# Shaping a minibinder against a bacterial acyl dehydratase

The target, a bacterial acyl dehydratase or one domain of it: MPPPVTRAMLALYAGASGDHNPIHIDSDAAVAAGLEDVIAHGMLSMAFLGRMLTARVPVEDLVSFRVTFRAPTPVHARPRCTARVVSVDPPADGSDGPRTARLDLTVRLEDGPVTVRGEAVVRLRDTGAVPAPPH

The starting binder, 66 residues long: GNNIPSPERVGQRFINALAFLEGKKKPKEKPEKPTAKRKGDLVTYTFIYRGLTVTITENPKDALQQ

A model of the two together, with the target as the first chain:
Amino acid sequence: MPPPVTRAMLALYAGASGDHNPIHIDSDAAVAAGLEDVIAHGMLSMAFLGRMLTARVPVEDLVSFRVTFRAPTPVHARPRCTARVVSVDPPADGSDGPRTARLDLTVRLEDGPVTVRGEAVVRLRDTGAVPAPPH
Amino acid sequence: GNNIPSPERVGQRFINALAFLEGKKKPKEKPEKPTAKRKGDLVTYTFIYRGLTVTITENPKDALQQ
């Protein structure tokens, strides 16, 4: 579960990423740009989904990860990540290699909109079990 | 700014964001084979990170989510 989006988190990530756009840091700048307050970097919001995947599956078993941004994440938002299995497929080459799962991914703000939609393809190694979504 | 970030910079921002959420220092690892492709109003960035193919599609005019 991602942490609440705080001003301190956004300031620290701005430093870590080198993305110093003031709409993420300075409330006066965000208001001047037509926002109610600062918003999270889109890349930070995408990384909530990335972290959910890497917490459950070694990165070596992640085949693909793609996202589309839907809405901004305002400061003090409480993002929630979900993953839903859409299909489980045999290896495309007909080998005895691992099957793959296709996942539908979402970041949704608590009592709010979807901010990120995504897809992932993961290799199934152990018993063929599909990873459960985090809570 | 007025400039669209390079695909290498986009990939680095993602890699840095993962490390940030894990409480780790900025990684030295760079995105592999970063590309950007425009389709109408959208830009699609693609890069490889430890064998994972990452794809990000955004509207650069909607830069408030960057």

The site has two parts. The binder's first helix lies on a largely nonpolar helical surface that includes target Y13, M43, L44 and A47, with target D19 offering a charge nearby. The binder's third strand pairs with target V63, F65 and V67 through backbone hydrogen bonds.

Every structure and every effect described here comes from computation rather than measurement. Each step mutates the parent, meaning the best design so far, and mutations are carried forward only when the variant becomes the new parent. Residues belong to the binder unless marked as the target's.

## The binder's two helices

Is the Q65E variant predicted to enhance binding to the target?

Prediction: No, binding is about the same. Q65, in the second helix, makes a backbone hydrogen bond with target G42 and rests against target P72. Glutamate exchanges both for contact with target F69, so the original pair seems dispensable.

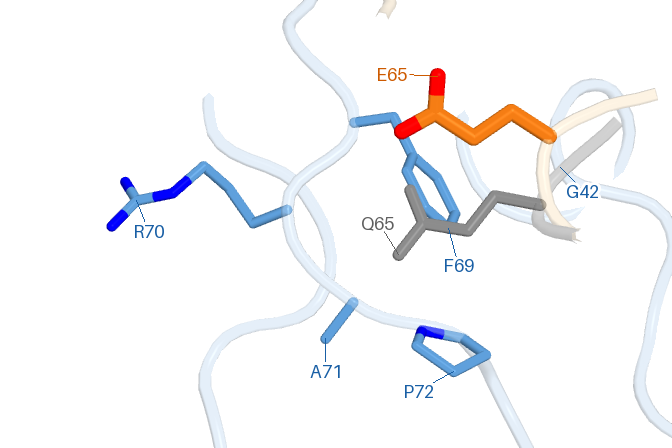
Q65E near target G42, F69 and P72, with the old side chain gray, the new one orange and target residues blue. Only one of the repeated predictions is pictured each time, with dashes for its possible hydrogen bonds; the discussion ignores those that don't recur across predictions.

Is F14L+F20Y+L21Y expected to be a poorer binder than the parent?

Prediction: Yes, a far poorer binder. All three mutations lie on the first helix. L14 loses target F65, Y20 trades target M9 and L44 for A16, and Y21 leaves target L44 and A47 for P2 and P3. The larger, more polar tyrosines may fit this greasy surface badly, though no single mutation can be blamed.

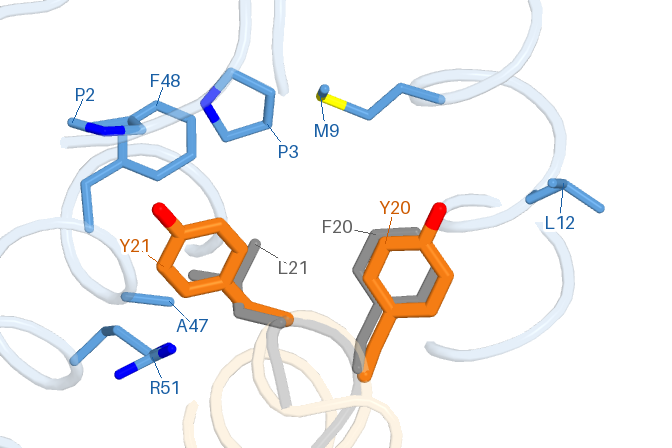
L21Y and F20Y among target P2, P3, M9, L12, A47, F48 and R51.

Does F14W+F20L+R50A cost anything in predicted binding?

Prediction: No, binding holds. W14 reaches target A47 and G50 and hydrogen-bonds to the backbone of target M46, while the smaller L20 lets go of target M9 and L44. In a loop, A50 still touches target V59. Gains and losses may cancel.

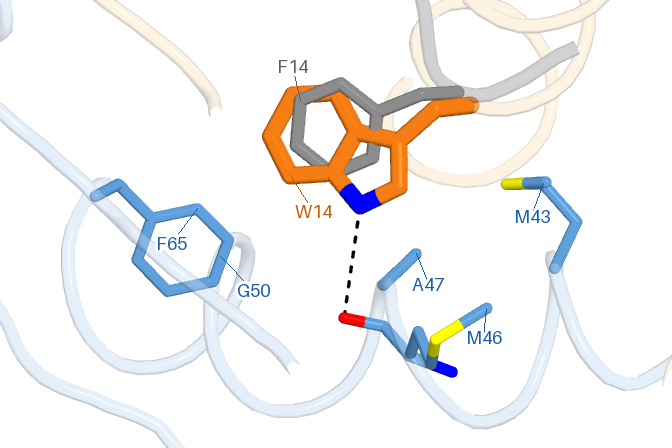
F14W beside target M43, M46, A47, G50 and F65.

## The strand pairing and its surroundings

Does F14T+L52I+L64V enhance modelled binding?

Prediction: No, it reduces binding. T14 keeps target M43 but loses target M46 and F65. On the third strand, I52 swaps target V63 and F65 for V59, and in the second helix V64 only grazes target I23. Replacing a large ring with small, polar threonine is a plausible cause, but it is not isolated here.

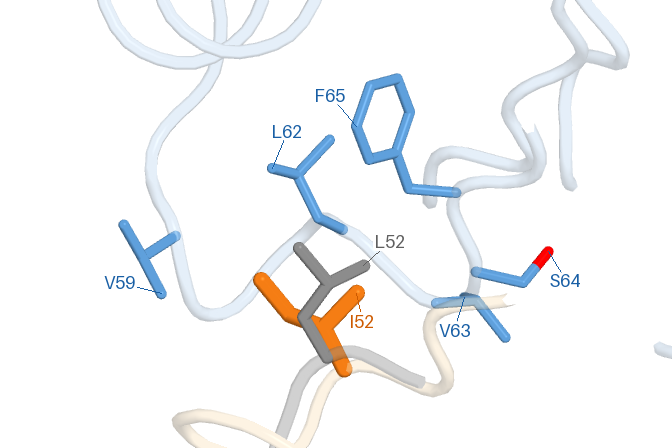
L52I with target V59 and L62 through F65.

Is K30E+V54I+Q65E predicted to bind more poorly than the parent?

Prediction: Yes, it is a poorer binder. Loop position 30 has no lasting contact with the target before or after. I54 settles against target F65, which valine only brushes, and E65 gives up target G42 and P72. Since Q65E alone is neutral, suspicion falls on the other two mutations.

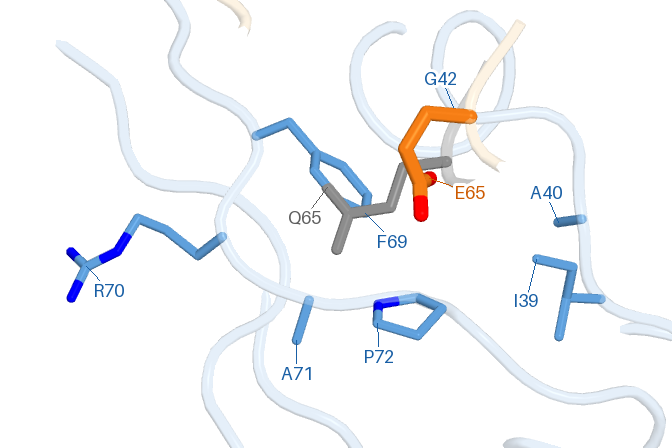
Q65E near target I39, G42, F69 and P72.

Does L52I alone cost any computed binding?

Prediction: No, there is no real cost. Isoleucine again keeps target L62 and S64 and exchanges target V63 and F65 for V59. Either nonpolar shape seems to serve, which points to F14T or L64V as the source of the earlier loss.

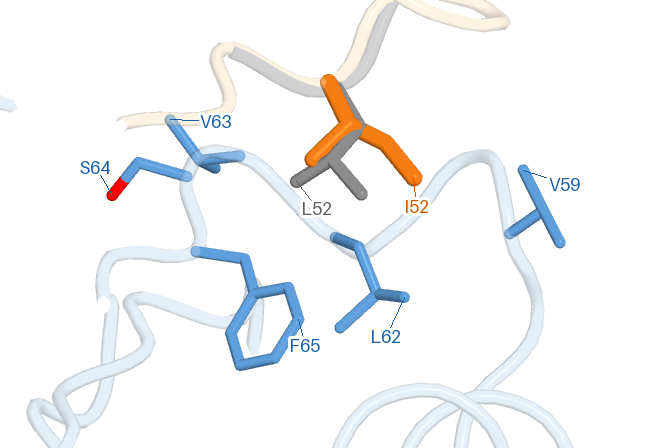
L52I against target V59, L62, V63, S64 and F65.

Is V54I alone expected to enhance binding?

Prediction: No, it reduces binding. The extra carbon brings this strand residue against target F65, yet the added contact does not pay. Space beside the paired strands may be too tight for anything larger than valine. This mutation could account for the loss with K30E+V54I+Q65E.

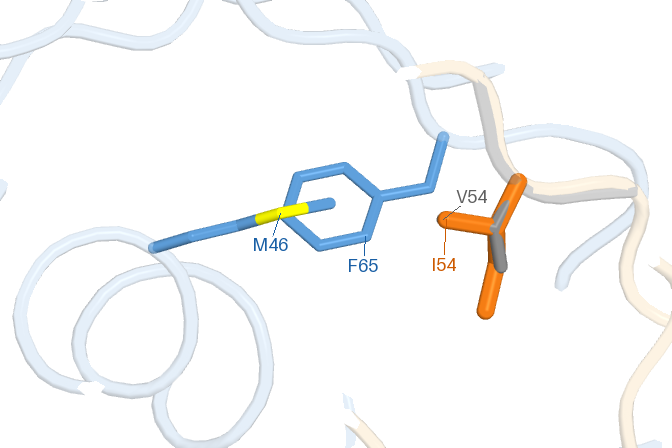
V54I next to target M46 and F65.

## The first helix and the strands beside it

Is the N16R variant modelled as a poorer binder than the parent?

Prediction: No, it is a better binder, and it becomes the parent. On the first helix, N16 hardly reaches target Y13, A16 and S17. The longer arginine lies against target S17 and hydrogen-bonds to its backbone, so added reach probably helps. Nearby, V10 picks up target M43 while F14 shifts from target M43 to A47.

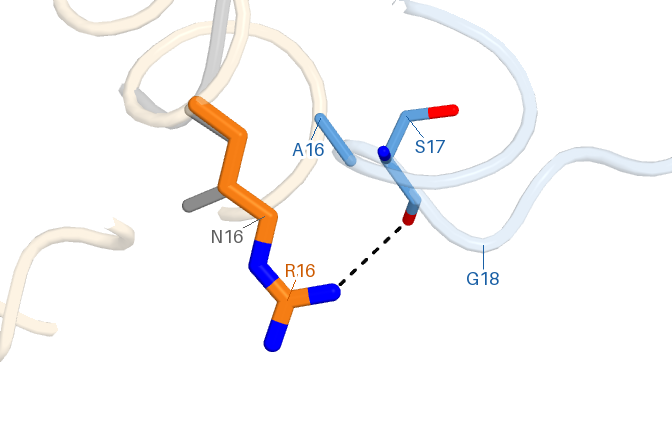
N16R beside target A16, S17 and G18.

Does Y49W+T55I+I56S carry a cost in predicted binding?

Prediction: No, it gains binding, and all three mutations join N16R in the parent. On the second strand, W49 covers target T54 and V59, where tyrosine only skims the latter. I55 preserves the backbone bonds to target F65 and V67 and the contact with target R66. S56 keeps target M46 but sheds target M43, V67 and F69, while F14 regains target M43. The broader ring, isoleucine's preference for strands or relief of crowding at position 56 could each contribute.

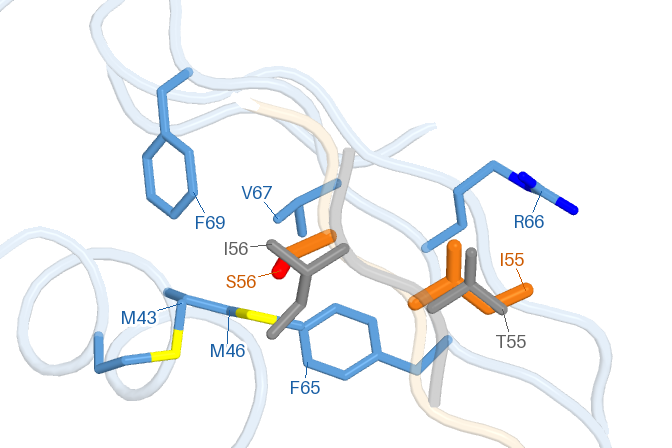
T55I and I56S with target M43, M46, F65, R66, V67 and F69.

Does R13Y+A17V+T53V improve computed binding?

Prediction: No, it weakens binding. Uncharged Y13 still touches target D19 but forfeits the salt bridge, along with the hydrogen bond to target Y13. V17 moves from target Y13 to A47, and F20 loses target M9 and L44. V53 maintains the strand pairing. The missing charge or extra bulk under the helix may be responsible.

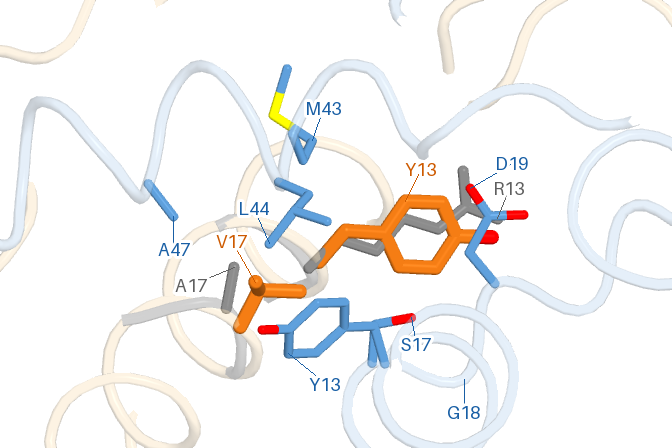
R13Y and A17V among target Y13, S17, D19, M43, L44 and A47.

Is V10Y+T53N+S56R expected to bind less well than the parent?

Prediction: Yes, it is a poorer binder. Y10 stays on target M43, and N53 retains its backbone bonds. R56 reaches target V67 and F69, but F14 loses target A47 and A17 loses target L44. A long side chain at 56 may nudge the helix, or asparagine may suit the strand less well than threonine.

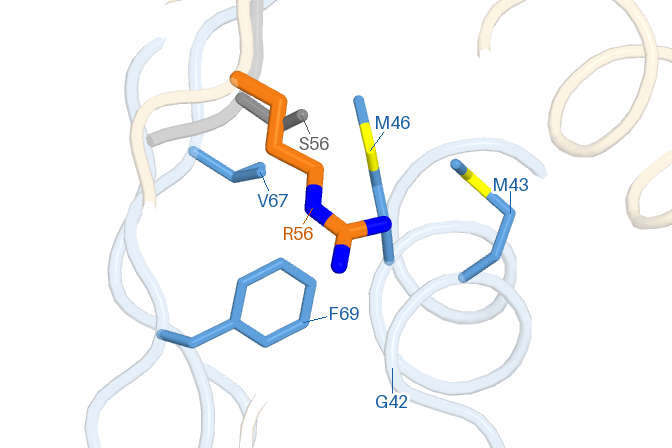
S56R near target M43, M46, V67 and F69.

Does F14Y sacrifice any modelled binding?

Prediction: No, binding holds. Tyrosine loses target M43 but keeps its ring against target M46, A47 and F65. Together with the tolerated variant containing F14W, this suggests that the position accepts several aromatic side chains.

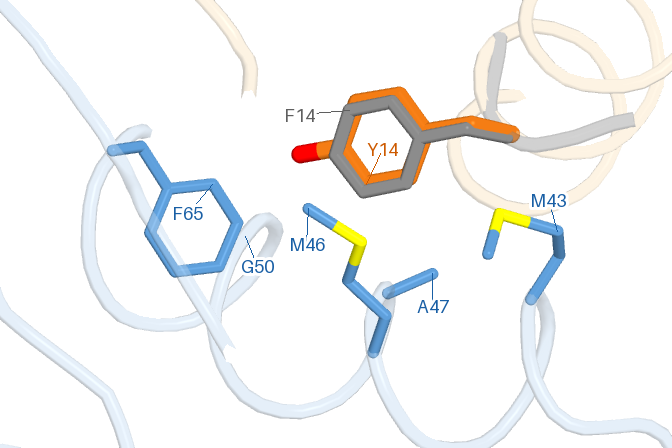
F14Y with target M43, M46, A47 and F65.

Is R16M predicted to strengthen binding?

Prediction: No, binding is essentially unaltered, and the parent keeps arginine. Methionine lacks the hydrogen bond but lies against target A16 and S17, while K26 loses target A16. Reaching this patch therefore seems to matter more than carrying a charge.

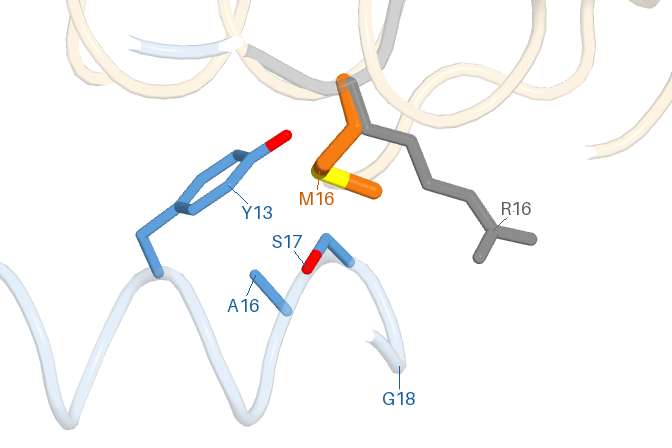
R16M beside target Y13, A16, S17 and G18.

Is L18N+K26T+V54M computed to be a poorer binder than the parent?

Prediction: Yes, it binds more poorly. L18 sits on target A47, G50 and R51, a surface that polar asparagine scarcely meets. In a loop, the shorter T26 nearly loses target A16, while M54 presses on target F65. Lost helix packing may matter, and so may enlarging position 54, as with V54I.

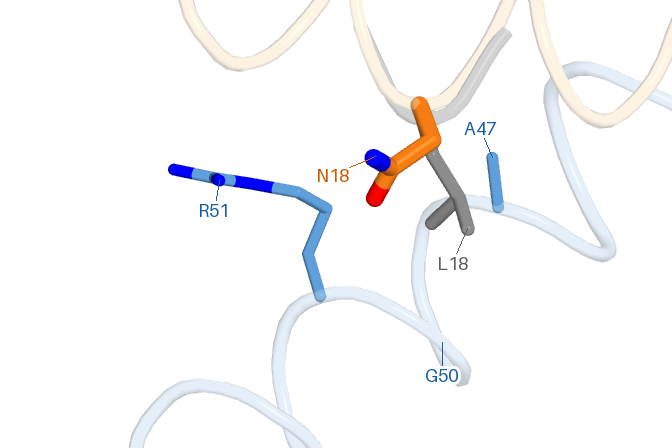
L18N facing target A47, G50 and R51.

## The ends of the third strand and the tail

Does G51L+L52T+T57S cost anything in expected binding?

Prediction: Yes, a great deal of binding is lost. In the parent, loop residue G51 lies near target L62 and V63, L52 covers target L62 through F65, and T57 makes a backbone bond with target V67. The variant cannot be placed reliably on the target, so contacts cannot explain the result. The loop may need glycine's flexibility, or position 52 a nonpolar side chain.

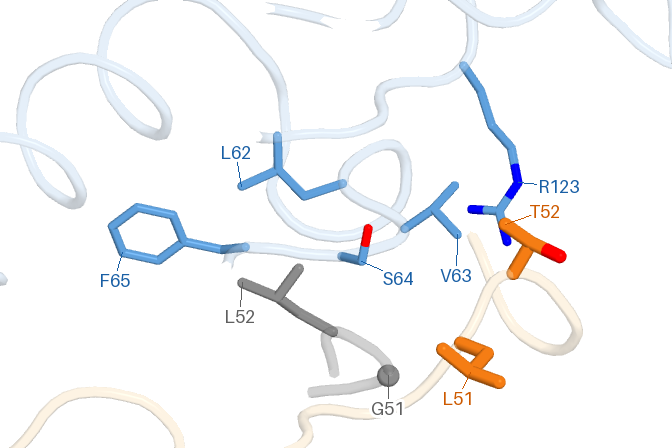
L52T and G51L, with the variant laid onto the parent's pose, near target L62 through F65 and R123.

Does Q66W enhance predicted binding?

Prediction: No, binding stays about level. The terminal glutamine makes only glancing contact with target I23 and H24, whereas tryptophan rests on target R70 and A71. A chain end may be too mobile to profit from the new contact.

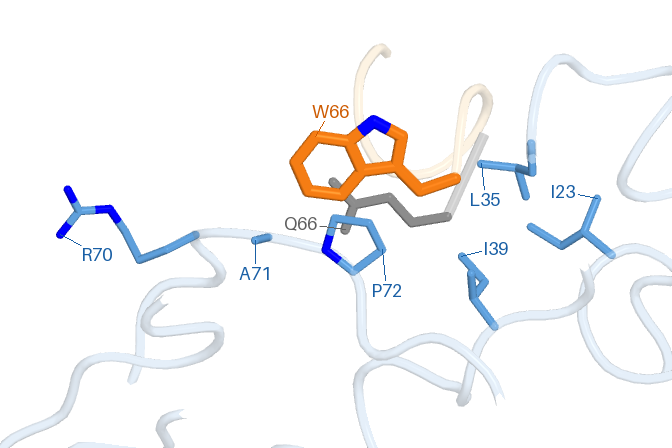
Q66W near target I23, R70, A71 and P72.

## The whole interface

The best design carries N16R+Y49W+T55I+I56S. It is predicted to bind better than the starting binder, and its interface is modelled with confidence.

Its sequence: GNNIPSPERVGQRFIRALAFLEGKKKPKEKPEKPTAKRKGDLVTYTFIWRGLTVISTENPKDALQQ

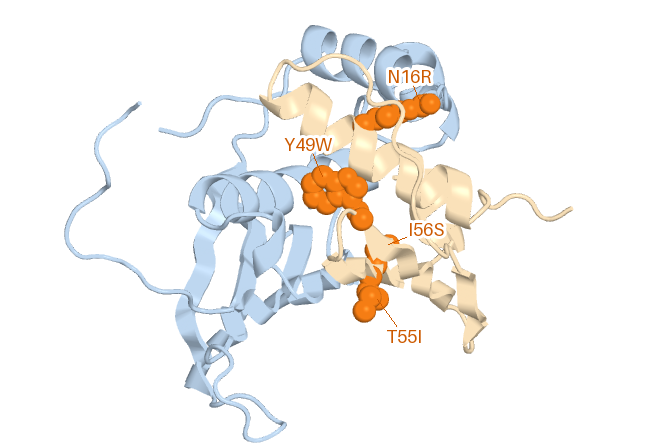
The final complex, with the target pale blue, the binder pale orange and the side chains that differ from the start as orange spheres.

What does this target want from a binder?

The predictions favor a helix with a nonpolar face, made of F14, A17, L18, F20 and L21, over the surface around target M43, L44 and A47. Position 14 appears to suit an aromatic ring. Alongside, R13 supplies a salt bridge to target D19, and position 16 does better with a side chain long enough to reach target S17, whether arginine or methionine.

They also favor a strand whose backbone, at positions 53, 55 and 57, pairs with target V63, F65 and V67. Leucine or isoleucine serves at 52, and valine is preferred at 54. W49, I55 and S56 help as a set, with their separate shares unknown.

The clearest thing to avoid is enlarging V54. With less certainty, since these mutations come in groups, the predictions disfavor tyrosines at 20 and 21, small polar residues at 14 or 18, removing the charge at 13, and altering G51 and L52 together. New contacts at positions 65 and 66 bring no predicted gain, so touching more of the target is not enough by itself.